The binder lies across a surface built mostly from the target's helices: greasy patches of leucine, isoleucine, valine and alanine, with acidic and basic side chains around them and a few loop residues alongside. The target is MprA, a transcriptional repressor from Listeria. The binder is a minibinder of 65 residues whose two helices, helix 1 and helix 2, do the touching.

Target sequence: MREMGSIRRFNRFYSSILGRLDQKIYHDPYPLTEVRVLQEIDFENGKTASEIGDKLGIDRGYMSRIIKKFDLAGVIEKKQLSDDKRHFALFITKKGKEEIEKLVATADSALLEMTKNLSLEEFSELVAAMQTIEKLFSKEDVN
Starting binder sequence: SEFEKIEEDYERGLEFLQSIIDALEKNMKENGDDSEESKKLLRQYQNLAFLTSVSLYQFRKEARQ

The two are predicted to dock like this:
Amino acid sequence: MREMGSIRRFNRFYSSILGRLDQKIYHDPYPLTEVRVLQEIDFENGKTASEIGDKLGIDRGYMSRIIKKFDLAGVIEKKQLSDDKRHFALFITKKGKEEIEKLVATADSALLEMTKNLSLEEFSELVAAMQTIEKLFSKEDVN
Amino acid sequence: SEFEKIEEDYERGLEFLQSIIDALEKNMKENGDDSEESKKLLRQYQNLAFLTSVSLYQFRKEARQ
């Protein structure tokens, strides 16, 4: 008989582990939605604000404010596509790429903080256990 | 393709996490709940969404490589 209590206990425990990240991740200037927009621009230059907003489910007013913020900060460039002044292709700048690299470093620092008290051997053991969990949960469903 | 399936899973996961964040914020505002327990729960989901967003970005960059 499968004991679901053990899985619930692990989920609760692991959620608390992730909560140890709560101290510094979101004190910086970019909320998650803005991070996703910048990442989308970097992934594929030349998209319009409308295309990115539609993909990410962001309303037009909020998207306009995000693009204005990024333009003023120098992290994107805009290229007007037509005589309609609201049609811009968006491109990531060198400064924008540097900002994304800082976001990646922040994520890596958070992971380091979670594991900082582990020896190298204990870290390897943790990774192996995580890979086992990933393998078992990646099995396809059966009808 | 396998890349597109993984990318869709990431995007679906981010949408789900954002919906939880939005629901938590709405519930806390409507009920005047500023307890440390609710704030901590919100931060946990925000952190998970952030880490997931970075993971998707890295996956897409590596796949394009």

Every structure here is a computed model, and every shift in binding is a prediction, not a measurement.

In the starting model, helix 2 supplies most of the interface. Its Phe50, Leu51 and Val54 lie against the target's Ala107 and neighbors, while Arg60 and Lys61 pair with the target's Glu40 and Asp42. From helix 1, Leu14 rests on the target's Arg36. Each round edits the running best; edits are kept only if the new design is predicted to bind better.

## Round 1: Val54Tyr + Lys61Arg

Would Val54Tyr + Lys61Arg, both on helix 2, hurt how this binder sticks to the target? Yes, it's predicted to hurt, so the running best stays. Val54 had sat against the target's Val104 and Ala107, and Lys61 had paired with the target's Asp42. With both edits, the model no longer places either side chain reliably. Tyrosine is much larger than valine and may not fit that greasy spot, whereas Lys61Arg at least keeps its positive charge. The round can't separate the two.

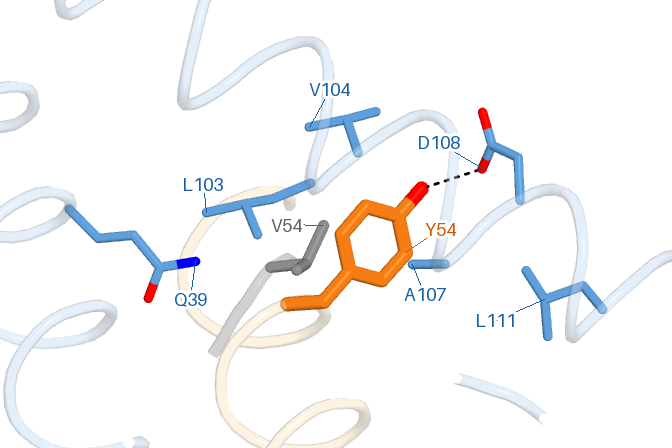
Close-up of Val54Tyr, with the old side chain in gray, the new one in orange and the target's Gln39, Leu103, Val104, Ala107, Asp108 and Leu111 in blue. The close-ups each come from a single predicted structure, whose polar contacts are dashed; the description keeps to bonds found in a majority of the models.

## Round 2: Glu15Asp + Ser53Ala

Predict the direction in which Glu15Asp (helix 1) + Ser53Ala (helix 2) shifts affinity for the target. Upward; affinity likely rises, and both edits are carried forward. Glu15 had no steady contact, while Asp15 forms a salt bridge with the target's Arg36. Ser53 had bonded to the target's Gln39 through its side chain; Ala53 does so through its backbone. Tyr57 loses its contacts with the target's Asp42, but Gln18 gains a hydrogen bond to Thr33 of the target. The new charge pair is a plausible reason for the gain, though the edits came together.

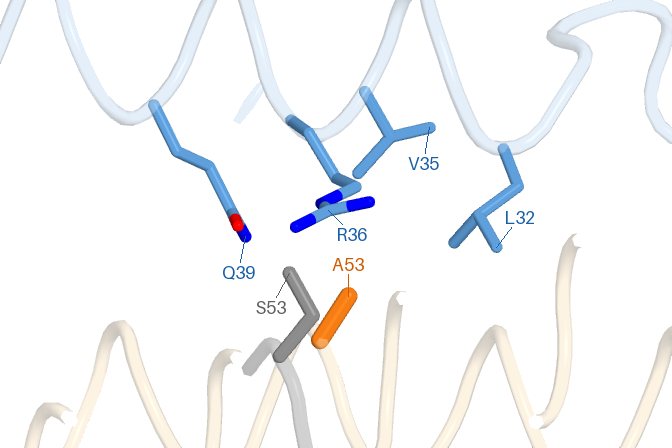
Close-up of Ser53Ala beside the target's Leu32, Val35, Arg36 and Gln39.

## Round 3: Ala49Val + Leu51Phe

Hypothetically, would Ala49Val + Leu51Phe, both on helix 2, make this binder worse at binding the target or better? Worse, by prediction, and the running best stands. Yet Val49 still touches the target's Leu32, and Phe51 reaches more of the target than Leu51 did, adding Ile25, Ala110 and Leu111 to Ala107. The visible cost is at Gln18, which loses its contacts with the target's Leu32 and Thr33. Perhaps the added bulk shifts the helices slightly, but the contacts don't settle it.

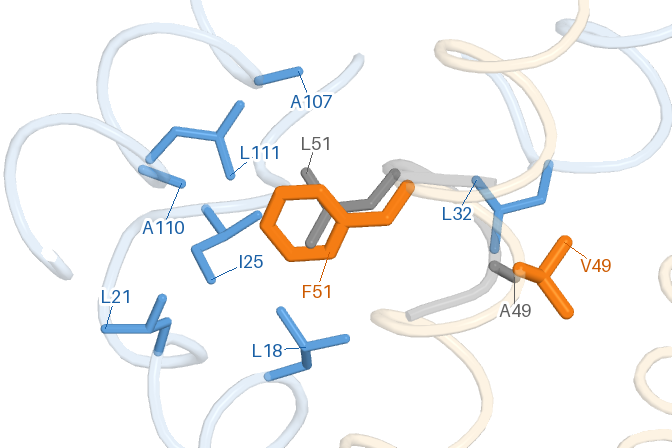
Close-up of Leu51Phe and Ala49Val with the target's Leu18, Leu21, Ile25, Leu32, Ala107, Ala110 and Leu111.

## Round 4: Ala49Gly

I'm deciding whether to order the Ala49Gly variant of this binder. Does it bind the target better or worse than the running best? Better; binding is predicted to improve, and Gly49 joins the running best. On helix 2, Ala49 had touched the target's Leu32, and Gly49 all but gives that up. Ile21, on helix 1, now rests on Leu32 instead, and Lys5 pairs with the target's Glu140, while Arg64 loses a hydrogen bond to the backbone of Asp42. A likely reason is that the smaller residue leaves room for Ile21.

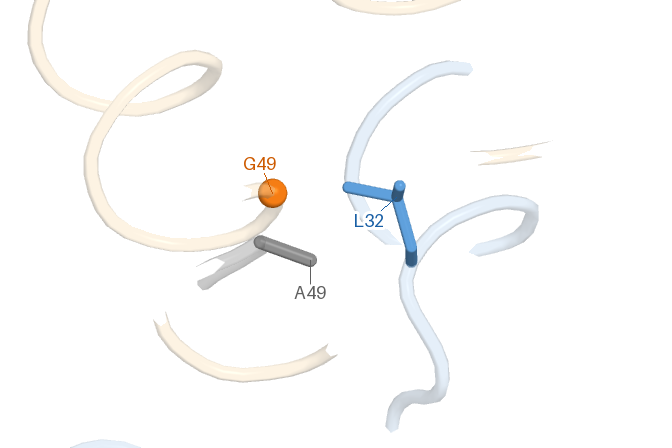
Close-up of Ala49Gly next to the target's Leu32.

## Round 5: Leu48Met + Phe50Tyr + Gln58Arg

What happens to binding of the target when the binder carries Leu48Met + Phe50Tyr + Gln58Arg, all on helix 2? Binding probably improves, so all three are kept. Met48 stays on the target's Leu18, as Leu48 did. Tyr50 gives up contact with the target's Val35 and Ala107 but keeps Ile25 and Leu103, adding a hydrogen bond to Leu103's backbone. Gln58 had hardly met the target; Arg58 forms a salt bridge with Asp108. That opposite-charge pair may help most, but nothing here isolates it.

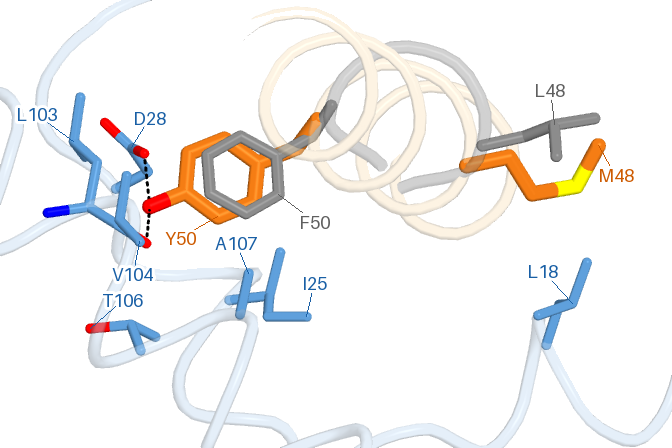
Close-up of Phe50Tyr and Leu48Met with the target's Leu18, Ile25, Asp28, Leu103, Val104, Thr106 and Ala107.

## Round 6: Glu7Arg + Gln18Asp + Arg60Lys

True or false: Glu7Arg + Gln18Asp (helix 1) + Arg60Lys (helix 2) makes the binder a weaker binder of the target. True, it's predicted to become weaker, and none of the edits is kept. Asp18 holds its contacts with the target's Leu32 and Thr33 and even adds a salt bridge with Arg36. Lys60 keeps Arg60's pairing with the target's Glu40. Arg7, however, puts a positive charge near the target's Lys55, and that repulsion is one possible reason for the drop. Tyr57 also loses a hydrogen bond to the target's Glu101.

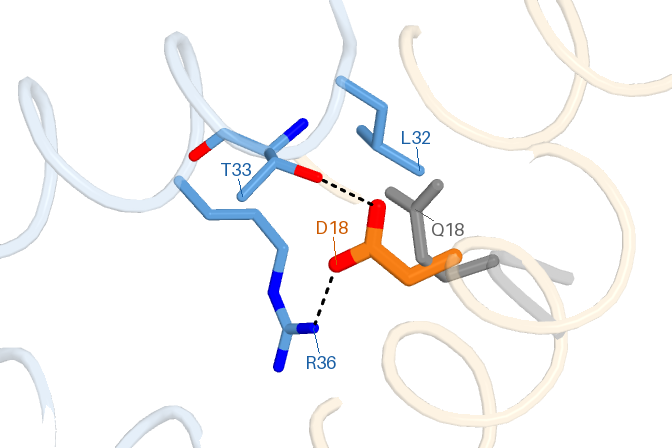
Close-up of Gln18Asp with the target's Leu32, Thr33 and Arg36.

## Round 7: Glu11Asn + Ser19Gly + Arg64Leu

Would Glu11Asn + Ser19Gly (helix 1) + Arg64Leu (helix 2) hurt how this binder sticks to the target? No, the prediction is that it should help, and the trio becomes the running best. Glu11 had paired with the target's Arg36 but sat close to the like-charged Glu40; Asn11 keeps a hydrogen bond to Arg36 without the negative charge. Position 19 makes no steady contact either way. Leu64 gives up Arg64's contact with the target's Phe43, which Phe3 of the binder takes over. Easing the repulsion at Glu40 may contribute, but the edits aren't separated.

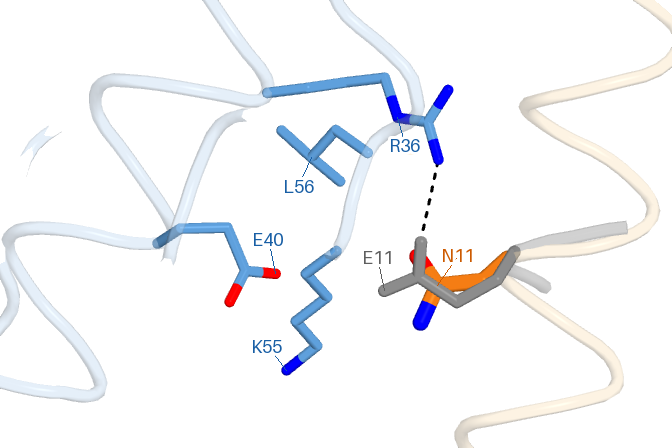
Close-up of Glu11Asn with the target's Arg36, Glu40, Lys55 and Leu56.

## Round 8: Gln44Phe

Predict the direction in which Gln44Phe, on helix 2, shifts affinity for the target. Downward; affinity likely drops, and Gln44 stays. Gln44 lies against the target's Gly19. Phe44 does too, and adds the target's Leu18, while Arg43 picks up Asp22. More contact comes with a poorer prediction, and the contacts don't say why.

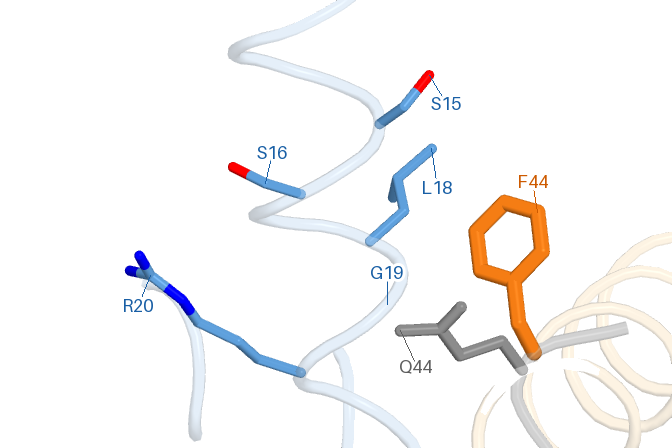
Close-up of Gln44Phe with the target's Ser15, Ser16, Leu18, Gly19 and Arg20.

## Round 9: Arg43Trp + Asn47Val

Hypothetically, would Arg43Trp + Asn47Val, both on helix 2, make this binder worse at binding the target or better? Much worse, according to the prediction, so the running best is unchanged. Arg43 had rested on the target's Tyr26, and Asn47 on Leu21 and Ile25. With the pair of edits, the model loses a dependable placement for both. Tryptophan's rigid bulk may be hard to fit here, but Asn47Val could share the blame.

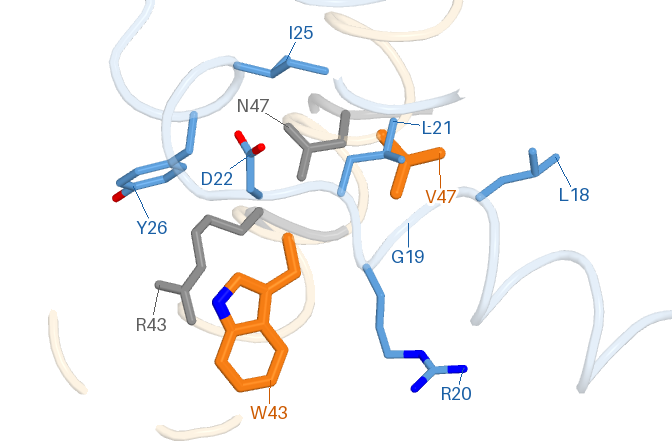
Close-up of Asn47Val and Arg43Trp, laid onto the earlier design's pose, with the target's Leu18, Gly19, Arg20, Leu21, Asp22, Ile25 and Tyr26.

## Round 10: Arg12Lys + Ser55Asp + Leu64Arg

I'm deciding whether to order the Arg12Lys (helix 1) + Ser55Asp + Leu64Arg (both helix 2) variant of this binder. Does it bind the target better or worse than the running best? Worse; binding is predicted to drop, and the edits are set aside. Positions 12 and 55 have no steady contact before or after. Arg64 regains the target's Phe43, with a hydrogen bond to its backbone, but Phe3 loses that same residue and Met48 loses the target's Leu18. Arg64 and Phe3 may compete for one spot, which would cancel the apparent gain.

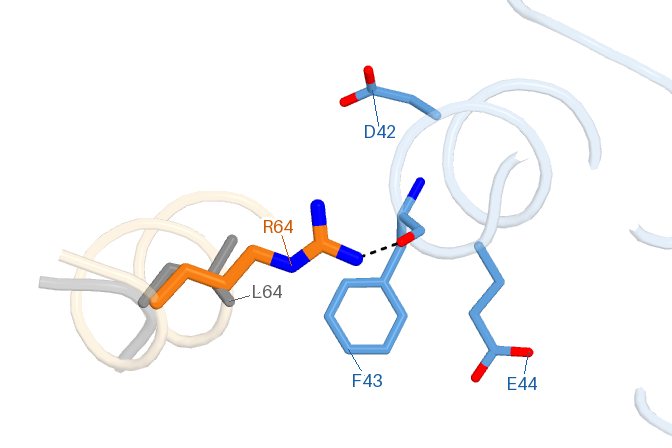
Close-up of Leu64Arg with the target's Asp42, Phe43 and Glu44.

## Round 11: Asn47Leu + Leu51Asp + Val54Ala

What happens to binding of the target when the binder carries Asn47Leu + Leu51Asp + Val54Ala, all on helix 2? Binding probably deteriorates, and the running best holds. Leu47 loses the target's Leu21 and Ile25. Leu51 had filled a greasy spot against the target's Leu21, Ala107 and Leu111, where Asp51 makes only glancing contact. Ala54 keeps Val104 but drops Leu103 and Ala107. A charged side chain suits such an oily patch poorly, a likely though unisolated part of the loss.

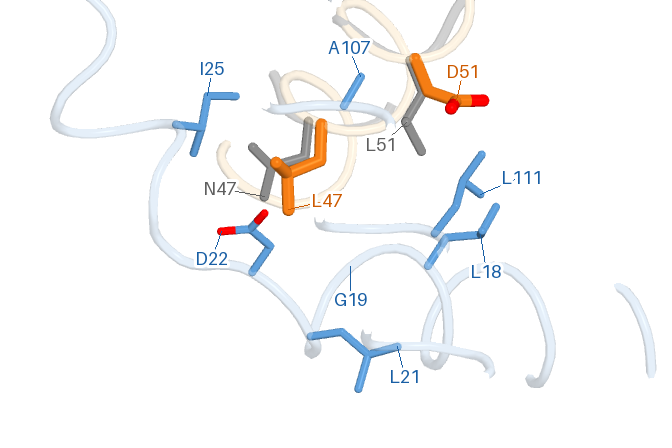
Close-up of Asn47Leu and Leu51Asp with the target's Leu18, Gly19, Leu21, Asp22, Ile25, Ala107 and Leu111.

## Round 12: Asn11Arg + Arg43Glu + Arg58Lys

True or false: Asn11Arg (helix 1) + Arg43Glu + Arg58Lys (both helix 2) makes the binder a weaker binder of the target. False; its predicted binding barely shifts, and without a gain the running best stays. Lys58 keeps the salt bridge with the target's Asp108, as its positive charge allows. Arg11 swaps Asn11's hydrogen bond to the target's Arg36 for slight contact, and Glu43 trades Tyr26 for a faint touch on Lys24. Small gains and losses may simply offset each other.

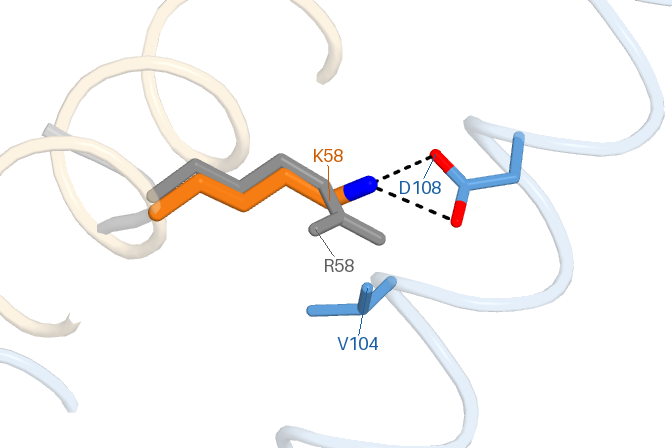
Close-up of Arg58Lys with the target's Val104 and Asp108.

## Round 13: Leu14Val + Gln46Glu + Arg58Lys

Would Leu14Val (helix 1) + Gln46Glu + Arg58Lys (both helix 2) hurt how this binder sticks to the target? Yes, and the predicted harm is large; the running best remains. Leu14 had covered the target's Leu32 and Arg36, Gln46 had no steady contact, and Arg58 had paired with Asp108. None of the three new side chains is placed reliably. Lys58 was tolerated in the previous round, so suspicion leans toward the other two; the shorter valine may fill the space at Leu32 less well.

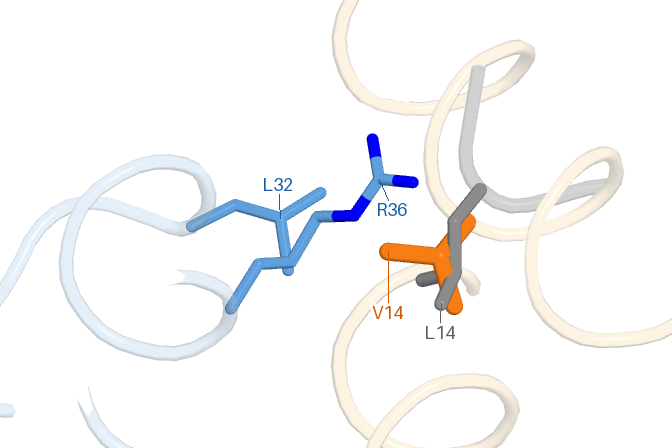
Close-up of Leu14Val, laid onto the earlier design's pose, with the target's Leu32 and Arg36.

## Round 14: Leu51Pro + Arg58His

Predict the direction in which Leu51Pro + Arg58His, both on helix 2, shifts affinity for the target. Sharply downward; affinity likely drops, and neither edit is kept. Leu51's contacts with the target's Leu21, Ala107 and Leu111 and Arg58's salt bridge with Asp108 can no longer be modelled with confidence. Proline disrupts helices, and position 51 is inside one, so it is the likelier cause, though histidine's weaker positive charge could add to the loss.

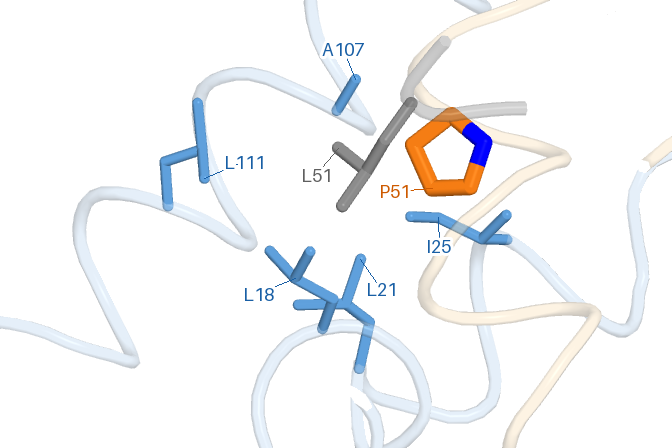
Close-up of Leu51Pro, laid onto the earlier design's pose, with the target's Leu18, Leu21, Ile25, Ala107 and Leu111.

## Round 15: Glu7Leu + Tyr50Leu + Tyr57Trp

Hypothetically, would Glu7Leu (helix 1) + Tyr50Leu + Tyr57Trp (both helix 2) make this binder worse at binding the target or better? Far worse, the prediction says, and the running best stands. Tyr50 had touched the target's Ile25, Asp28, Leu32, Val35 and Leu103, with a hydrogen bond to Tyr30's backbone; Tyr57 had covered Ile100 and Val104. Glu7 had only grazed Phe43. All three replacements lack a trustworthy placement. Leucine has no hydroxyl to replace Tyr50's hydrogen bond, which may account for some of the loss.

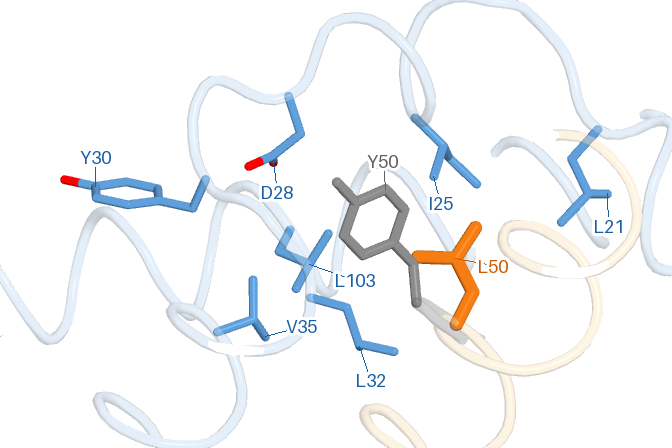
Close-up of Tyr50Leu, laid onto the earlier design's pose, with the target's Leu21, Ile25, Asp28, Tyr30, Leu32, Val35 and Leu103.

## Round 16: Asp9Gln

I'm deciding whether to order the Asp9Gln variant of this binder. Does it bind the target better or worse than the running best? Much worse; binding is predicted to fall steeply, and Asp9 stays. This single edit on helix 1 carries the whole effect, yet Asp9 had no steady contact with the target, and Gln9 only brushes Glu134. The edit removes a negative charge, but the contacts don't explain so large a drop.

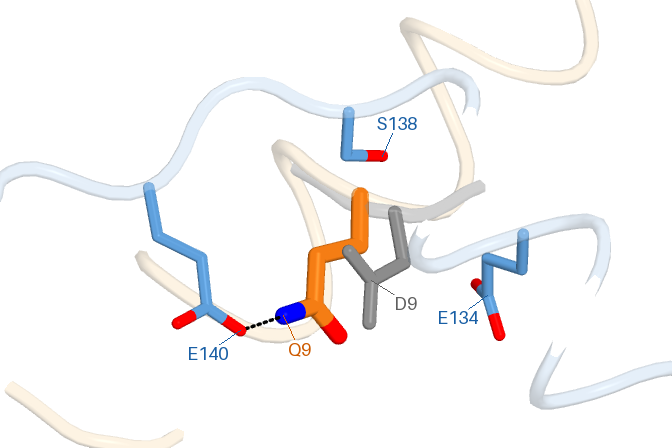
Close-up of Asp9Gln, with the old binder laid onto the new pose, near the target's Glu134, Ser138 and Glu140.

## Round 17: Leu14Phe

What happens to binding of the target when the binder carries Leu14Phe, on helix 1? Binding probably deteriorates, so Leu14 is retained. Phe14 touches the same target residues as Leu14, Leu32 and Arg36, but Gln18 loses its hydrogen bond to Arg36. The larger aromatic ring may crowd that neighbor.

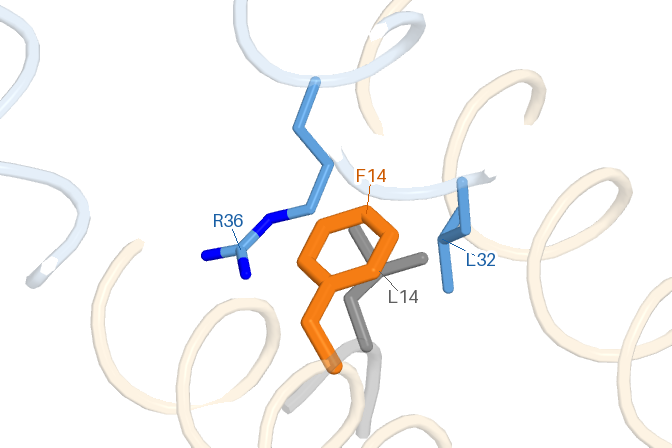
Close-up of Leu14Phe with the target's Leu32 and Arg36.

## Round 18: Lys5Arg + Gln44Phe

True or false: Lys5Arg (helix 1) + Gln44Phe (helix 2) makes the binder a weaker binder of the target. False; its binding is predicted to stay about level, so the running best is kept. Arg5 just reaches the target's Glu140. Phe44 touches Ser15, Leu18 and Gly19, where Gln44 met only Gly19. Gln18 exchanges a hydrogen bond to Arg36 for one to Thr33's backbone. Phe44 alone was predicted to be worse in round 8; whether Arg5 makes up the difference is unclear.

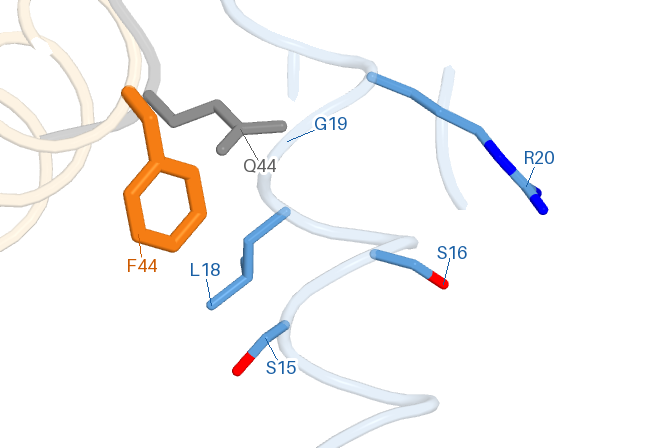
Close-up of Gln44Phe with the target's Ser15, Ser16, Leu18, Gly19 and Arg20.

## Round 19: Phe3Ile + Leu14Met + Arg43Leu

Would Phe3Ile + Leu14Met (both helix 1) + Arg43Leu (helix 2) hurt how this binder sticks to the target? Yes, it's predicted to hurt badly, and the running best is unchanged. Met14 keeps Leu14's contacts with the target's Leu32 and Arg36. Ile3, though, loses the target's Phe43, Leu43 moves from Tyr26 to Gln23, and Gln18 loses its bond to Arg36. Isoleucine can't offer the ring-to-ring contact that Phe3 had, one likely cost among several.

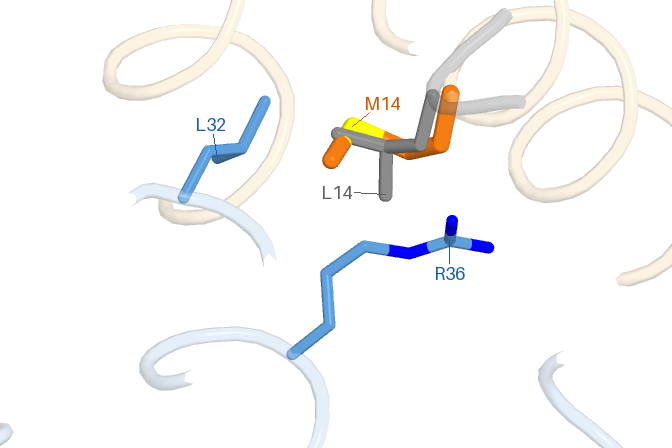
Close-up of Leu14Met with the target's Leu32 and Arg36.

## Where the rounds end

The overall best is the design from round 7, predicted to bind far better than the starting one.

Final binder sequence: SEFEKIEEDYNRGLDFLQGIIDALEKNMKENGDDSEESKKLLRQYQNMGYLTAVSLYRFRKEALQ

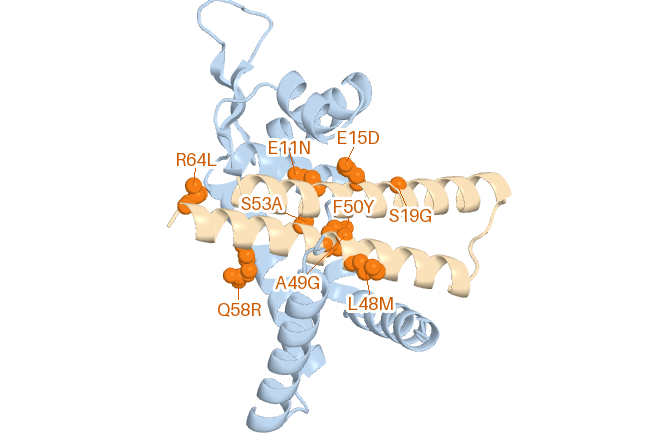
The whole final complex, with the target in pale blue, the binder in pale orange and the side chains that differ from the start as orange spheres.

## What this target wants from a binder

The predictions favor a greasy core on helix 2. Leu51 and Val54 meet the target's Leu21, Leu103, Val104, Ala107 and Leu111, and every replacement tried at either position came in a design predicted to be worse. Proline or a charge at 51 looks especially unsuitable. Tyr50 pairs an aromatic ring with a hydrogen-bonding group, and losing it came with a large predicted drop, though in company. Position 49 favors a small residue: glycine alone helped, while valine came in a losing pair.

On helix 1, Leu14 looks well sized for the target's Leu32 and Arg36. Phenylalanine alone was predicted to be worse, and valine and methionine came in losing groups. Around Arg36, Asp15 offers an opposite charge, and Asn11 and Gln18 offer hydrogen bonds. Phe3 suits the target's Phe43, and Arg64 may compete for it.

At 58, a positive charge facing the target's Asp108 seems useful, and lysine can stand in for arginine. At 43, tryptophan and leucine came in badly losing groups, while glutamate came in one that held level, so a large greasy side chain there looks risky. A positive charge at 7, near the target's Lys55, is also best avoided, though that evidence is mixed with other edits. Finally, keep Asp9: changing it alone was predicted to cost a great deal, for reasons the contacts don't show.